The binder described here covers a mixed patch of helices, strands and loops on a DUF4258 domain-containing protein from Thermodesulfobacteriota. The surface offers aromatic rings, polar groups and charges of both signs. The binder is a nanobody, which reaches this patch through its three variable loops, CDR1, CDR2 and CDR3.

The target: MIEEIRKKVKTGDYRLTLHAFERCVERDISPDELKEVIISGEIIESYPEDKYGPSCLIWGMTERGRILHVQCSLNPIWIITAYDPTLNPEEWDADFKRRQ

The starting nanobody: QVKLEESGGGLVQAGGSLRLSCAASGSVSYINTMGWFRQAPGKEREFVADIGYAFDKPYYADSVKGRFTIYRDNYKNTVYLQMNSLKPEDTAVYYCNAVLEYSRKDYWGQGTQVTVSS

Predicted complex (target, then binder):
């Protein structure tokens, strides 16, 4: 699953929802950071019955060491949202991969 | 950390209309979905409608399709439920609901009463 996502992201075969674009601007998350996280990261949650169709949550680290969560749909790939989970640390475990 | 404040409930005759409003405050930039549930006396809380922020796409319970419309105001973090062709069976307390991106907890308003008389 993650390998197919990585292939499509590497070839530009994905889109951002308007919501995701606006949130990335607000949160100072660049397109490069999104790609870094998806390519090097790991799926930490899956949502097979999400209202956006099947989607997942990807944890990863940018080249500068920033932790991000990226939610994306599957086939087609839409970036639904992205955020820095360290800004809400009470919701996550110490490595920001599991919910508390 | 979202507070939800409903308004717009009241008494209306069958066939009439009401518009419910729900204003969100707090961590509003993280809201993923807002919507409405309702609970009639002696019944379980049931889904009415919601709108997902990613695609601005509404979803409706079968019992309200074609009669109710959910939409949101981009400027005020407010969701609306336009309720037309109201029936006595629509009588309930209507609760606003929000879901945040980083949390799987639902956030709820206090509820607003809608009473449809025949």

Residues are numbered sequentially along each chain, without an antibody numbering scheme. All structures and outcomes here are computed predictions about the interface, and none has been measured. Each round makes its replacements in the running best, initially the starting nanobody, and is judged against it.

## Round 1: position 55

Would changing phenylalanine 55 to leucine give us a better binder? No, the prediction is for a worse one, so we keep the starting design.

In CDR2, Phe55 rests against the target's Thr17, Tyr52 and Trp78. Leucine keeps only the Tyr52 contact, and the binder's Tyr53 also comes away from the target's His19. Leucine is hydrophobic too, but is probably too small to span this site.

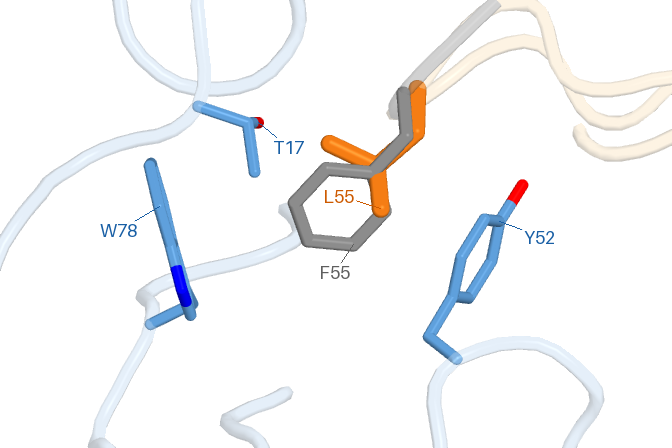
Phenylalanine 55 (gray) to leucine (orange), with the target's Thr17, Tyr52 and Trp78 in blue. Only one of the repeated predictions is pictured each time, with dashes for its possible hydrogen bonds; the text follows the consensus of the predictions, so the two can differ.

## Round 2: position 55 again

Is the phenylalanine 55 to tryptophan variant predicted to bind more strongly? Yes, it appears to, and it becomes the running best.

Tryptophan touches the same three target residues, plausibly covering them more fully with its larger ring system. The surroundings adjust as well. The target's Tyr52 exchanges contacts with the binder's Asn32 and Ala54 for ones with Gly52 and Tyr59. The binder's Arg104 gains a salt bridge to the target's Glu45, while Tyr53 loses touch with the target's His19.

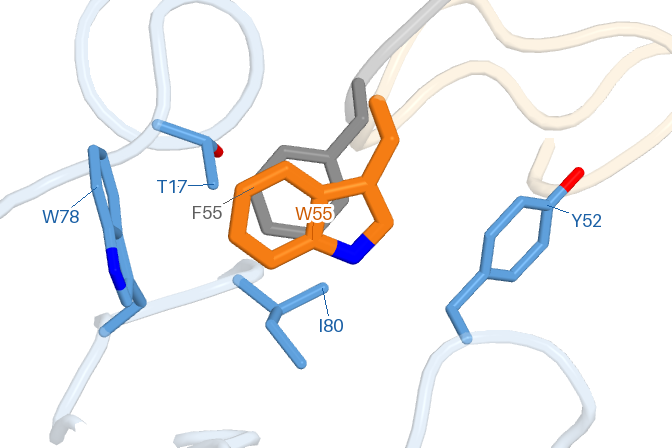
Phenylalanine 55 to tryptophan, beside the target's Thr17, Tyr52, Trp78 and Ile80.

## Round 3: position 32

Does asparagine 32 to isoleucine strengthen or weaken the modelled complex? It strengthens it, so Ile32 joins Trp55 in the running best.

Asn32, in CDR1, only grazes the target's Gln71. Isoleucine settles against the target's His19, whose ring can suit a nonpolar neighbor, and the binder's Tyr53 returns to that histidine. In CDR3, Ser103 gains a backbone hydrogen bond with the target's Arg99 and Lys105 pairs with the target's Glu91, although Arg104 loses its bridge to Glu45. The gain may be spread over several of these changes.

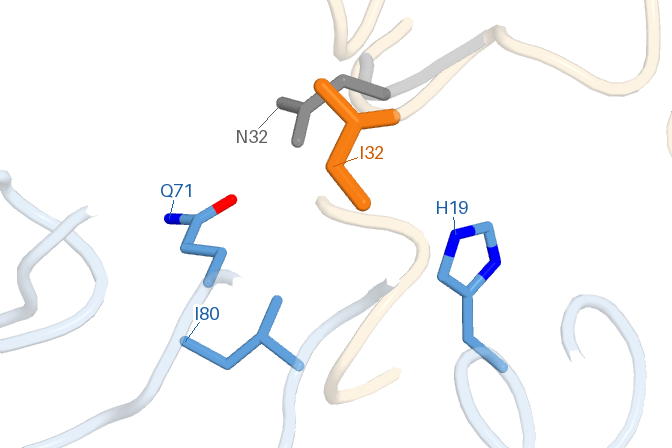
Asparagine 32 to isoleucine, near the target's His19, Gln71 and Ile80.

## Round 4: position 53

Would tyrosine 53 to asparagine make a better binder? No, it is predicted to be far worse, and Tyr53 stays.

This CDR2 tyrosine lies against the target's His19. With asparagine, the nanobody can no longer be placed reliably on the target, so there are no new contacts to inspect. The small polar amide may lack the bulk needed here.

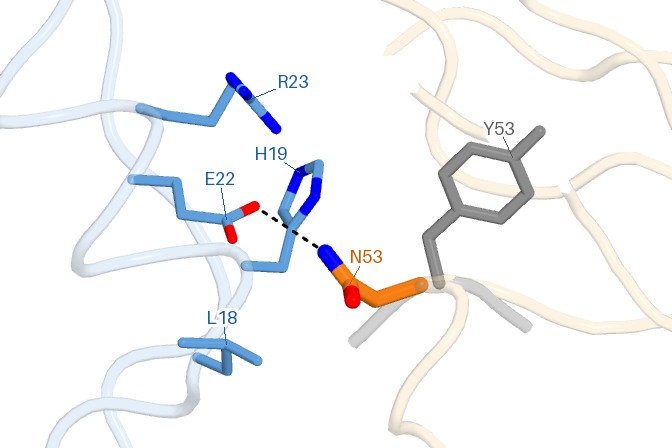
Tyrosine 53 to asparagine, with the target's Leu18, His19, Glu22 and Arg23.

## Round 5: position 104

Is the arginine 104 to glutamate variant expected to bind more strongly? No, it appears to bind far more weakly and is dropped.

In the running best, Arg104 of CDR3 touches the target's Tyr47 and Arg99 and forms a salt bridge with the target's Asp50. Reversing the charge might seem to relieve repulsion from Arg99, yet no dependable binding arrangement emerges. A likely reason is that glutamate would face the target's acidic Asp50 and Glu45.

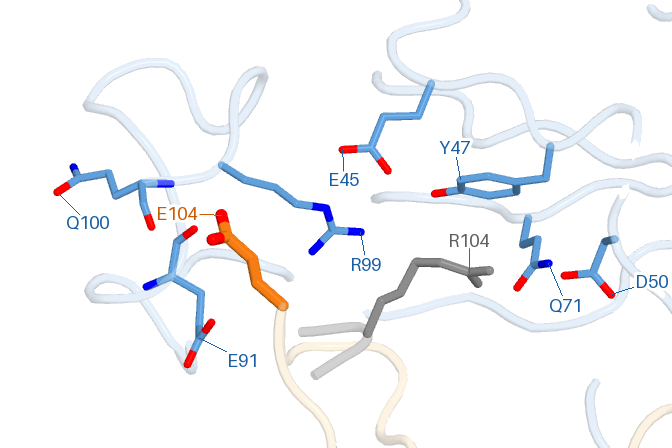
Arginine 104 to glutamate, laid onto the earlier design's pose near the target's Glu45, Tyr47, Asp50 and Arg99.

## Round 6: position 30

What does tyrosine 30 to glutamate do to the predicted complex? It weakens it greatly, so we keep the tyrosine.

Tyr30, in CDR1, leans on the target's Arg27. Glutamate hardly reaches that arginine and makes no salt bridge, and a new contact between the binder's Ala54 and the target's Thr17 does not compensate. Arginine's flat, charged end often favors an aromatic ring, which may matter more here than an opposite charge.

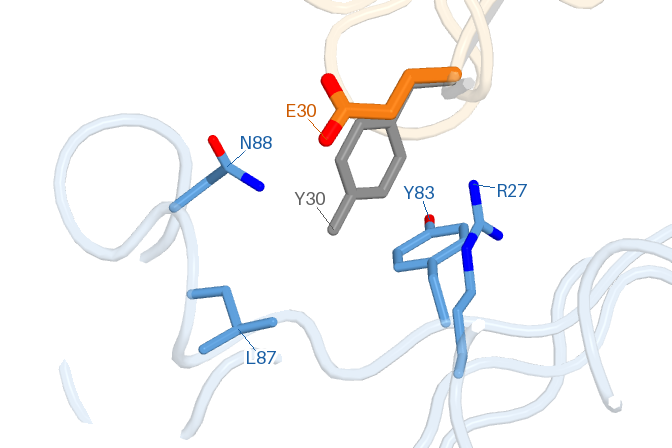
Tyrosine 30 to glutamate, beside the target's Arg27, Tyr83, Leu87 and Asn88.

## Round 7: positions 52 and 99

Would glycine 52 to tyrosine, together with valine 99 to lysine, give us a better binder? Yes, according to the prediction, and both enter the running best.

In CDR2, the binder's Gly52 offers a backbone hydrogen bond to the target's Tyr52, which happens to share its number. The new tyrosine lays a side chain against that ring, and the binder's Thr33 and Asp50 close in on it too. Ala54 reaches the target's Ile80, while Ser103 loses its backbone bond to the target's Arg99.

The binder's position 99, in CDR3, makes no consistent target contact as valine or lysine. The added packing is a tempting explanation, but neither replacement is tested alone, so the credit belongs to the pair.

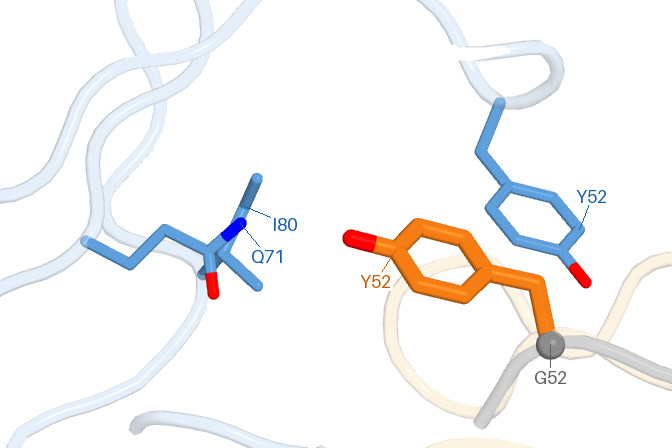
Glycine 52 to tyrosine, with the target's Tyr52, Gln71 and Ile80.

## Round 8: position 32

Is the isoleucine 32 to lysine variant predicted to bind more strongly? No, it appears comparable, and Ile32 stays.

Lysine finds no lasting partner, and both it and the binder's Tyr53 are out of contact with the target's His19. The binder's Ser103 gains a hydrogen bond to the target's Glu91, which may offset this. The result cautions against attributing round 3 solely to isoleucine touching His19.

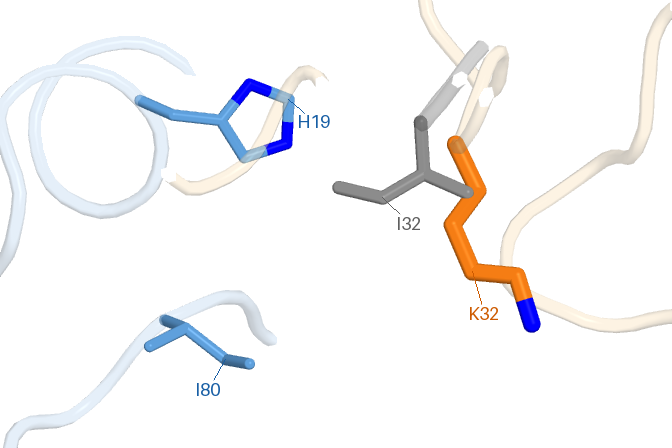
Isoleucine 32 to lysine, near the target's His19 and Ile80.

## Round 9: position 102

Does tyrosine 102 to leucine strengthen or weaken the computed complex? It weakens it, and the replacement is set aside.

Tyr102, in CDR3, contacts the target's Tyr83, Asn88 and Glu91, hydrogen bonds to Asn88 and makes a backbone bond with Arg99. Leucine keeps Tyr83 and the backbone bond, but otherwise sits among the target's Tyr47, Leu57 and Gln71. The binder's Glu101 also loses contact with Tyr83. Leucine's side chain cannot hydrogen bond to Asn88, which may explain both the move and the cost.

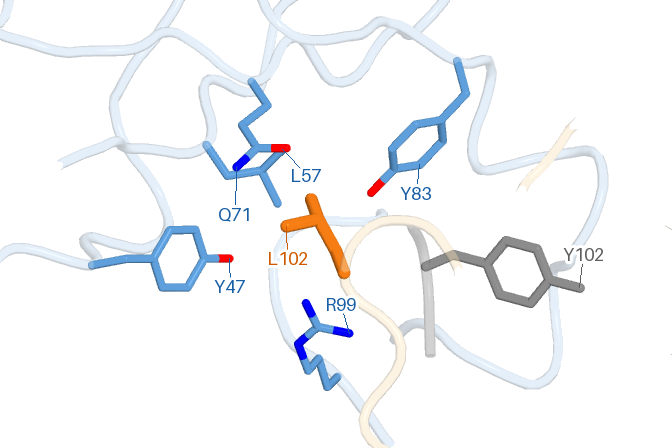
Tyrosine 102 to leucine, with the old binder laid onto the new pose beside the target's Tyr47, Leu57, Gln71, Tyr83 and Arg99.

## Round 10: position 102 again

Would tyrosine 102 to histidine make a better binder? No, an equivalent one is predicted, so Tyr102 remains.

Histidine preserves the contacts with the target's Tyr83 and Asn88 and both hydrogen bonds. It gives up Glu91, while the binder's Tyr30 picks up Tyr83. Taken with leucine, this suggests that the site wants a ring that can also hydrogen bond.

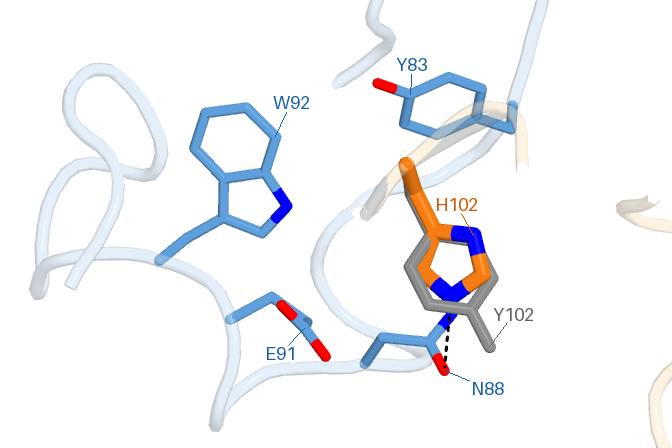
Tyrosine 102 to histidine, with the target's Tyr83, Asn88, Glu91 and Trp92.

## Round 11: position 30

Is the tyrosine 30 to isoleucine variant expected to bind more strongly? No, it appears to bind more weakly and is not kept.

Like glutamate, isoleucine only brushes the target's Arg27. The binder also loses Thr33's contact with the target's Tyr52 and Glu101's with Tyr83. A branched hydrophobic side chain seems a poor substitute for a flat ring here.

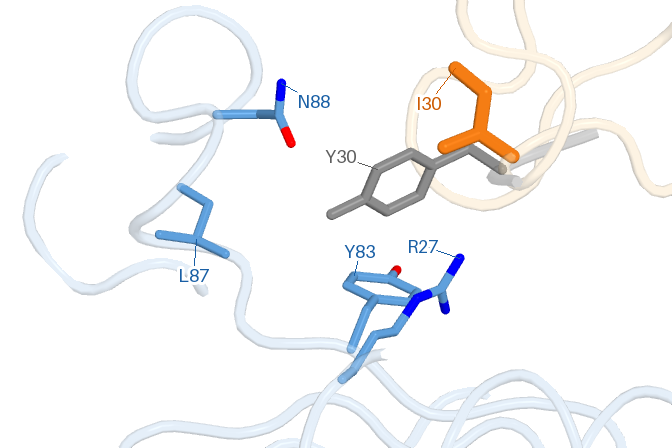
Tyrosine 30 to isoleucine, beside the target's Arg27, Tyr83, Leu87 and Asn88.

## Round 12: positions 52 and 104

How do tyrosine 52 to valine and arginine 104 to glutamine together affect the modelled complex? They weaken it greatly, and neither is carried forward.

Valine still touches the target's Tyr52 and adds Lys51, but the binder's Thr33 and Asp50 lose their hold on that tyrosine, including Asp50's hydrogen bond. Glutamine stays against the target's Arg99 and removes the like-charge pairing, but forfeits the salt bridge that Arg104 now makes with Glu45. Either loss could matter, and this round cannot separate them.

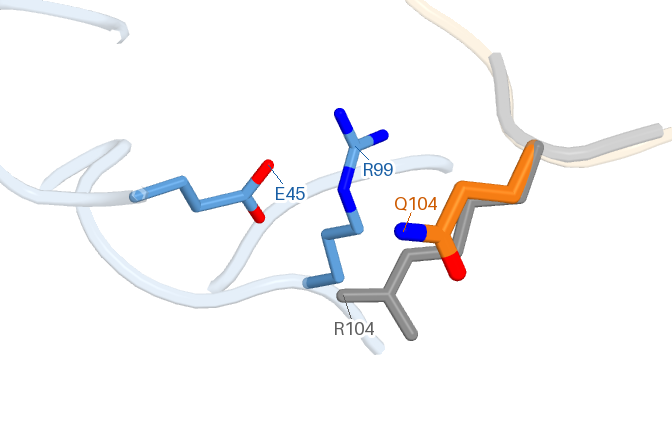
Arginine 104 to glutamine, with the target's Glu45 and Arg99.

## Round 13: positions 32 and 102

Would isoleucine 32 to proline plus tyrosine 102 to glycine give us a better binder? No, the prediction is far worse, and the running best stands.

The variant has no trustworthy placement on the target. Glycine removes the side chain that meets the target's Tyr83, Asn88 and Glu91, while proline replaces a His19 partner and may distort CDR1. Either or both could be responsible.

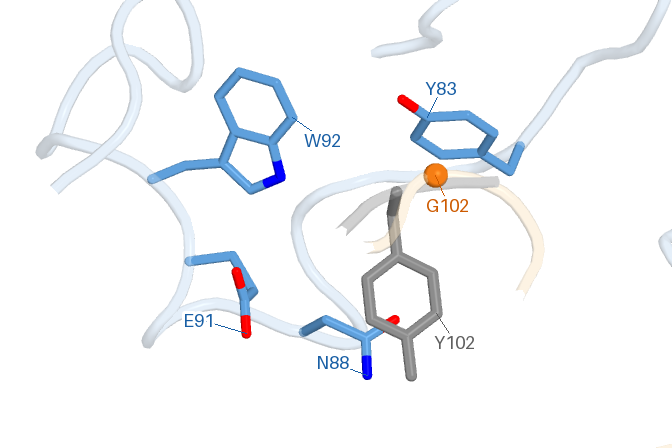
Tyrosine 102 to glycine, laid onto the earlier design's pose near the target's Tyr83, Asn88, Glu91 and Trp92.

## Round 14: position 30

Is the tyrosine 30 to phenylalanine variant predicted to bind more strongly? No, it looks comparable, and we stay with tyrosine.

Phenylalanine rests on the target's Arg27 just as tyrosine does. Since glutamate and isoleucine both fare worse, the ring appears to be the useful part and the hydroxyl dispensable.

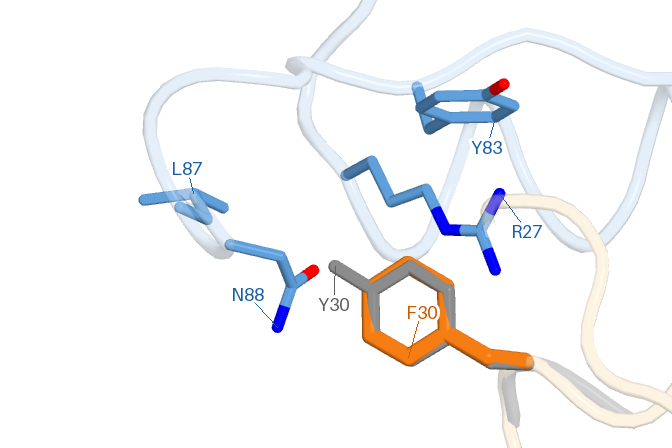
Tyrosine 30 to phenylalanine, beside the target's Arg27, Tyr83, Leu87 and Asn88.

## Round 15: position 53

Does tyrosine 53 to phenylalanine strengthen or weaken the predicted complex? It does neither, leaving the running best unchanged.

Phenylalanine makes only glancing contact with the target's His19, and the binder's Ser103 gains a hydrogen bond to the target's Glu91. Close contact with His19 therefore cannot by itself explain why asparagine fares so badly. Aromatic bulk may also help shape CDR2.

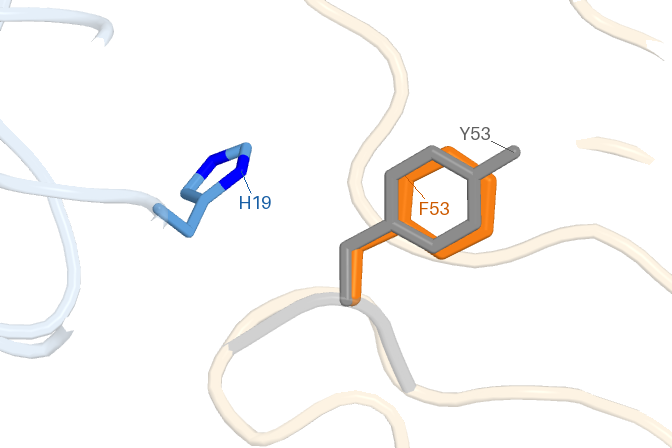
Tyrosine 53 to phenylalanine, next to the target's His19.

## Round 16: positions 30 and 52

Would tyrosine 30 to proline with tyrosine 52 to aspartate make a better binder? No, a far worse one is predicted, and both are discarded.

The rings that meet the target's Arg27 and Tyr52 disappear together, and the nanobody's position becomes uncertain. Proline may strain CDR1, and aspartate puts a negative charge near the binder's own Asp50. Their separate effects are unknown.

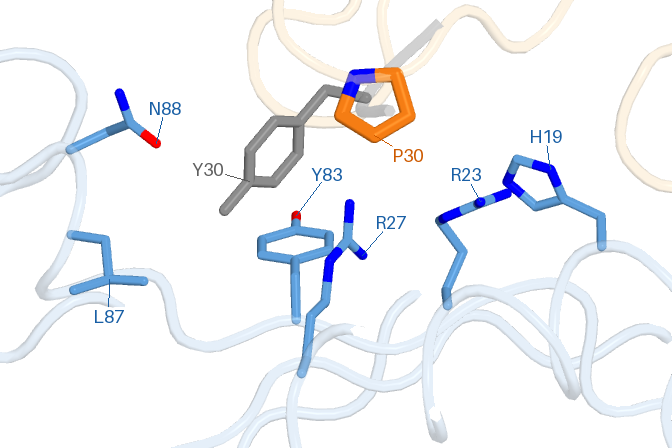
Tyrosine 30 to proline, with the target's His19, Arg23, Arg27 and Tyr83 among its neighbors.

## Round 17: position 101

Is the glutamate 101 to leucine variant expected to bind more strongly? No, it appears to bind far more weakly, so Glu101 stays.

This CDR3 glutamate hydrogen bonds to the target's His19 and Thr81, forms a salt bridge with Arg27, and fits against Thr81 and Tyr83. Leucine can make none of those polar side-chain bonds. The nanobody shifts, leaving leucine among the target's Tyr47, Leu57, Gln71 and Tyr83, with a backbone bond to Arg99. Ile32 loses the target's His19, and Tyr102 its bond to Asn88. The glutamate probably anchors the whole arrangement.

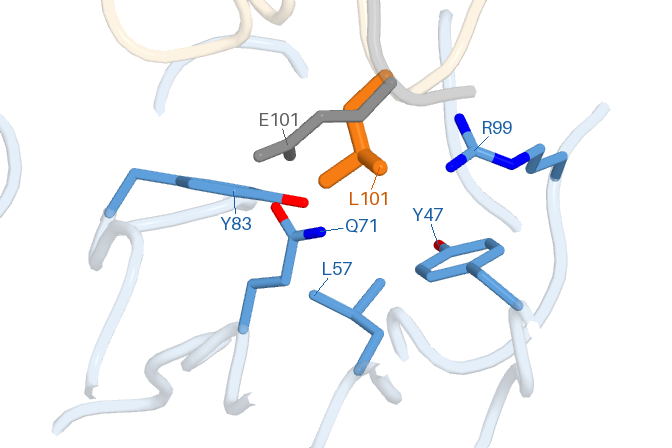
Glutamate 101 to leucine, with the old binder laid onto the new pose beside the target's Tyr47, Leu57, Gln71, Tyr83 and Arg99.

## Round 18: position 29

Does serine 29 to phenylalanine strengthen or weaken the computed complex? Neither, and the serine is retained.

This CDR1 position hydrogen bonds to the target's Arg27 through its backbone, so the bond survives the replacement. The ring adds a contact with the target's Glu26 to no evident benefit, perhaps because a charged residue offers it little hydrophobic surface.

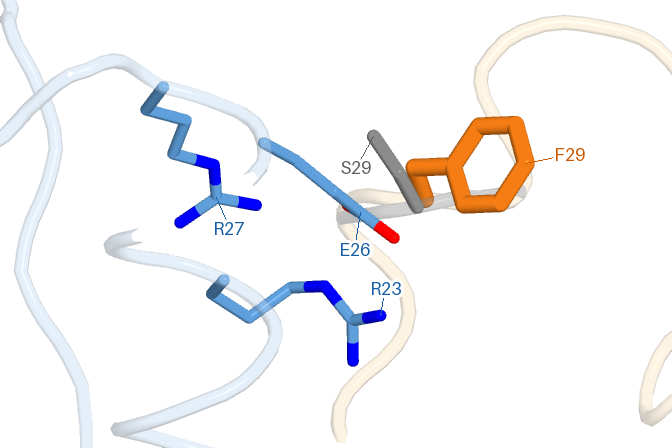
Serine 29 to phenylalanine, near the target's Arg23, Glu26 and Arg27.

## What this target wants

The best design overall comes from round 7 and carries asparagine 32 to isoleucine, glycine 52 to tyrosine, phenylalanine 55 to tryptophan and valine 99 to lysine. It is predicted to bind far better than the starting nanobody, with a confidently modelled interface.

Its sequence: QVKLEESGGGLVQAGGSLRLSCAASGSVSYIITMGWFRQAPGKEREFVADIYYAWDKPYYADSVKGRFTIYRDNYKNTVYLQMNSLKPEDTAVYYCNAKLEYSRKDYWGQGTQVTVSS

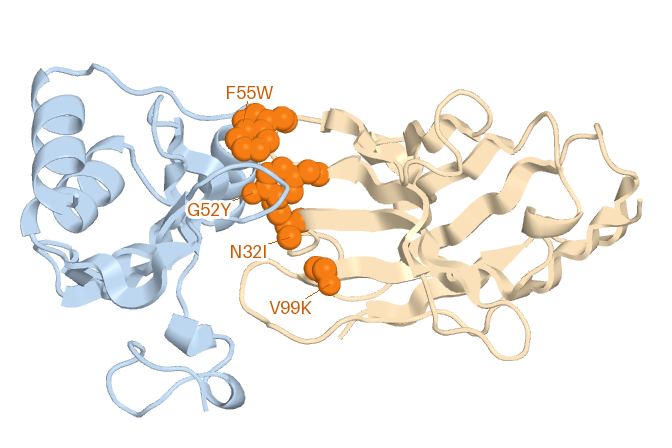
The whole final complex, with the target in pale blue, the binder in pale orange and the side chains that differ from the start as orange spheres.

In CDR3, the predictions favor glutamate at 101, bonding to the target's His19, Arg27 and Thr81. They favor tyrosine or histidine at 102, against the target's Tyr83 and Asn88, and arginine at 104, which pairs with Glu45 despite the nearby Arg99.

In CDR1 and CDR2, they mostly favor rings: tyrosine or phenylalanine at 30 against the target's Arg27, either of those at 53 near His19, and tryptophan at 55, which ends up against Thr17 and Ser73. The binder's Tyr52 joins Thr33, Asp50 and Tyr59 around the target's Tyr52, though its benefit is seen only together with Lys99. Positions 29 and 32 are more forgiving, with phenylalanine matching serine at 29 and lysine matching isoleucine at 32.

The predictions argue against trading the rings at 30, 53, 55 or 102 for smaller nonaromatic side chains, putting leucine at 101, or reversing the charge at 104. They also disfavor the combinations that put proline in CDR1, though each of those removes an interface tyrosine too.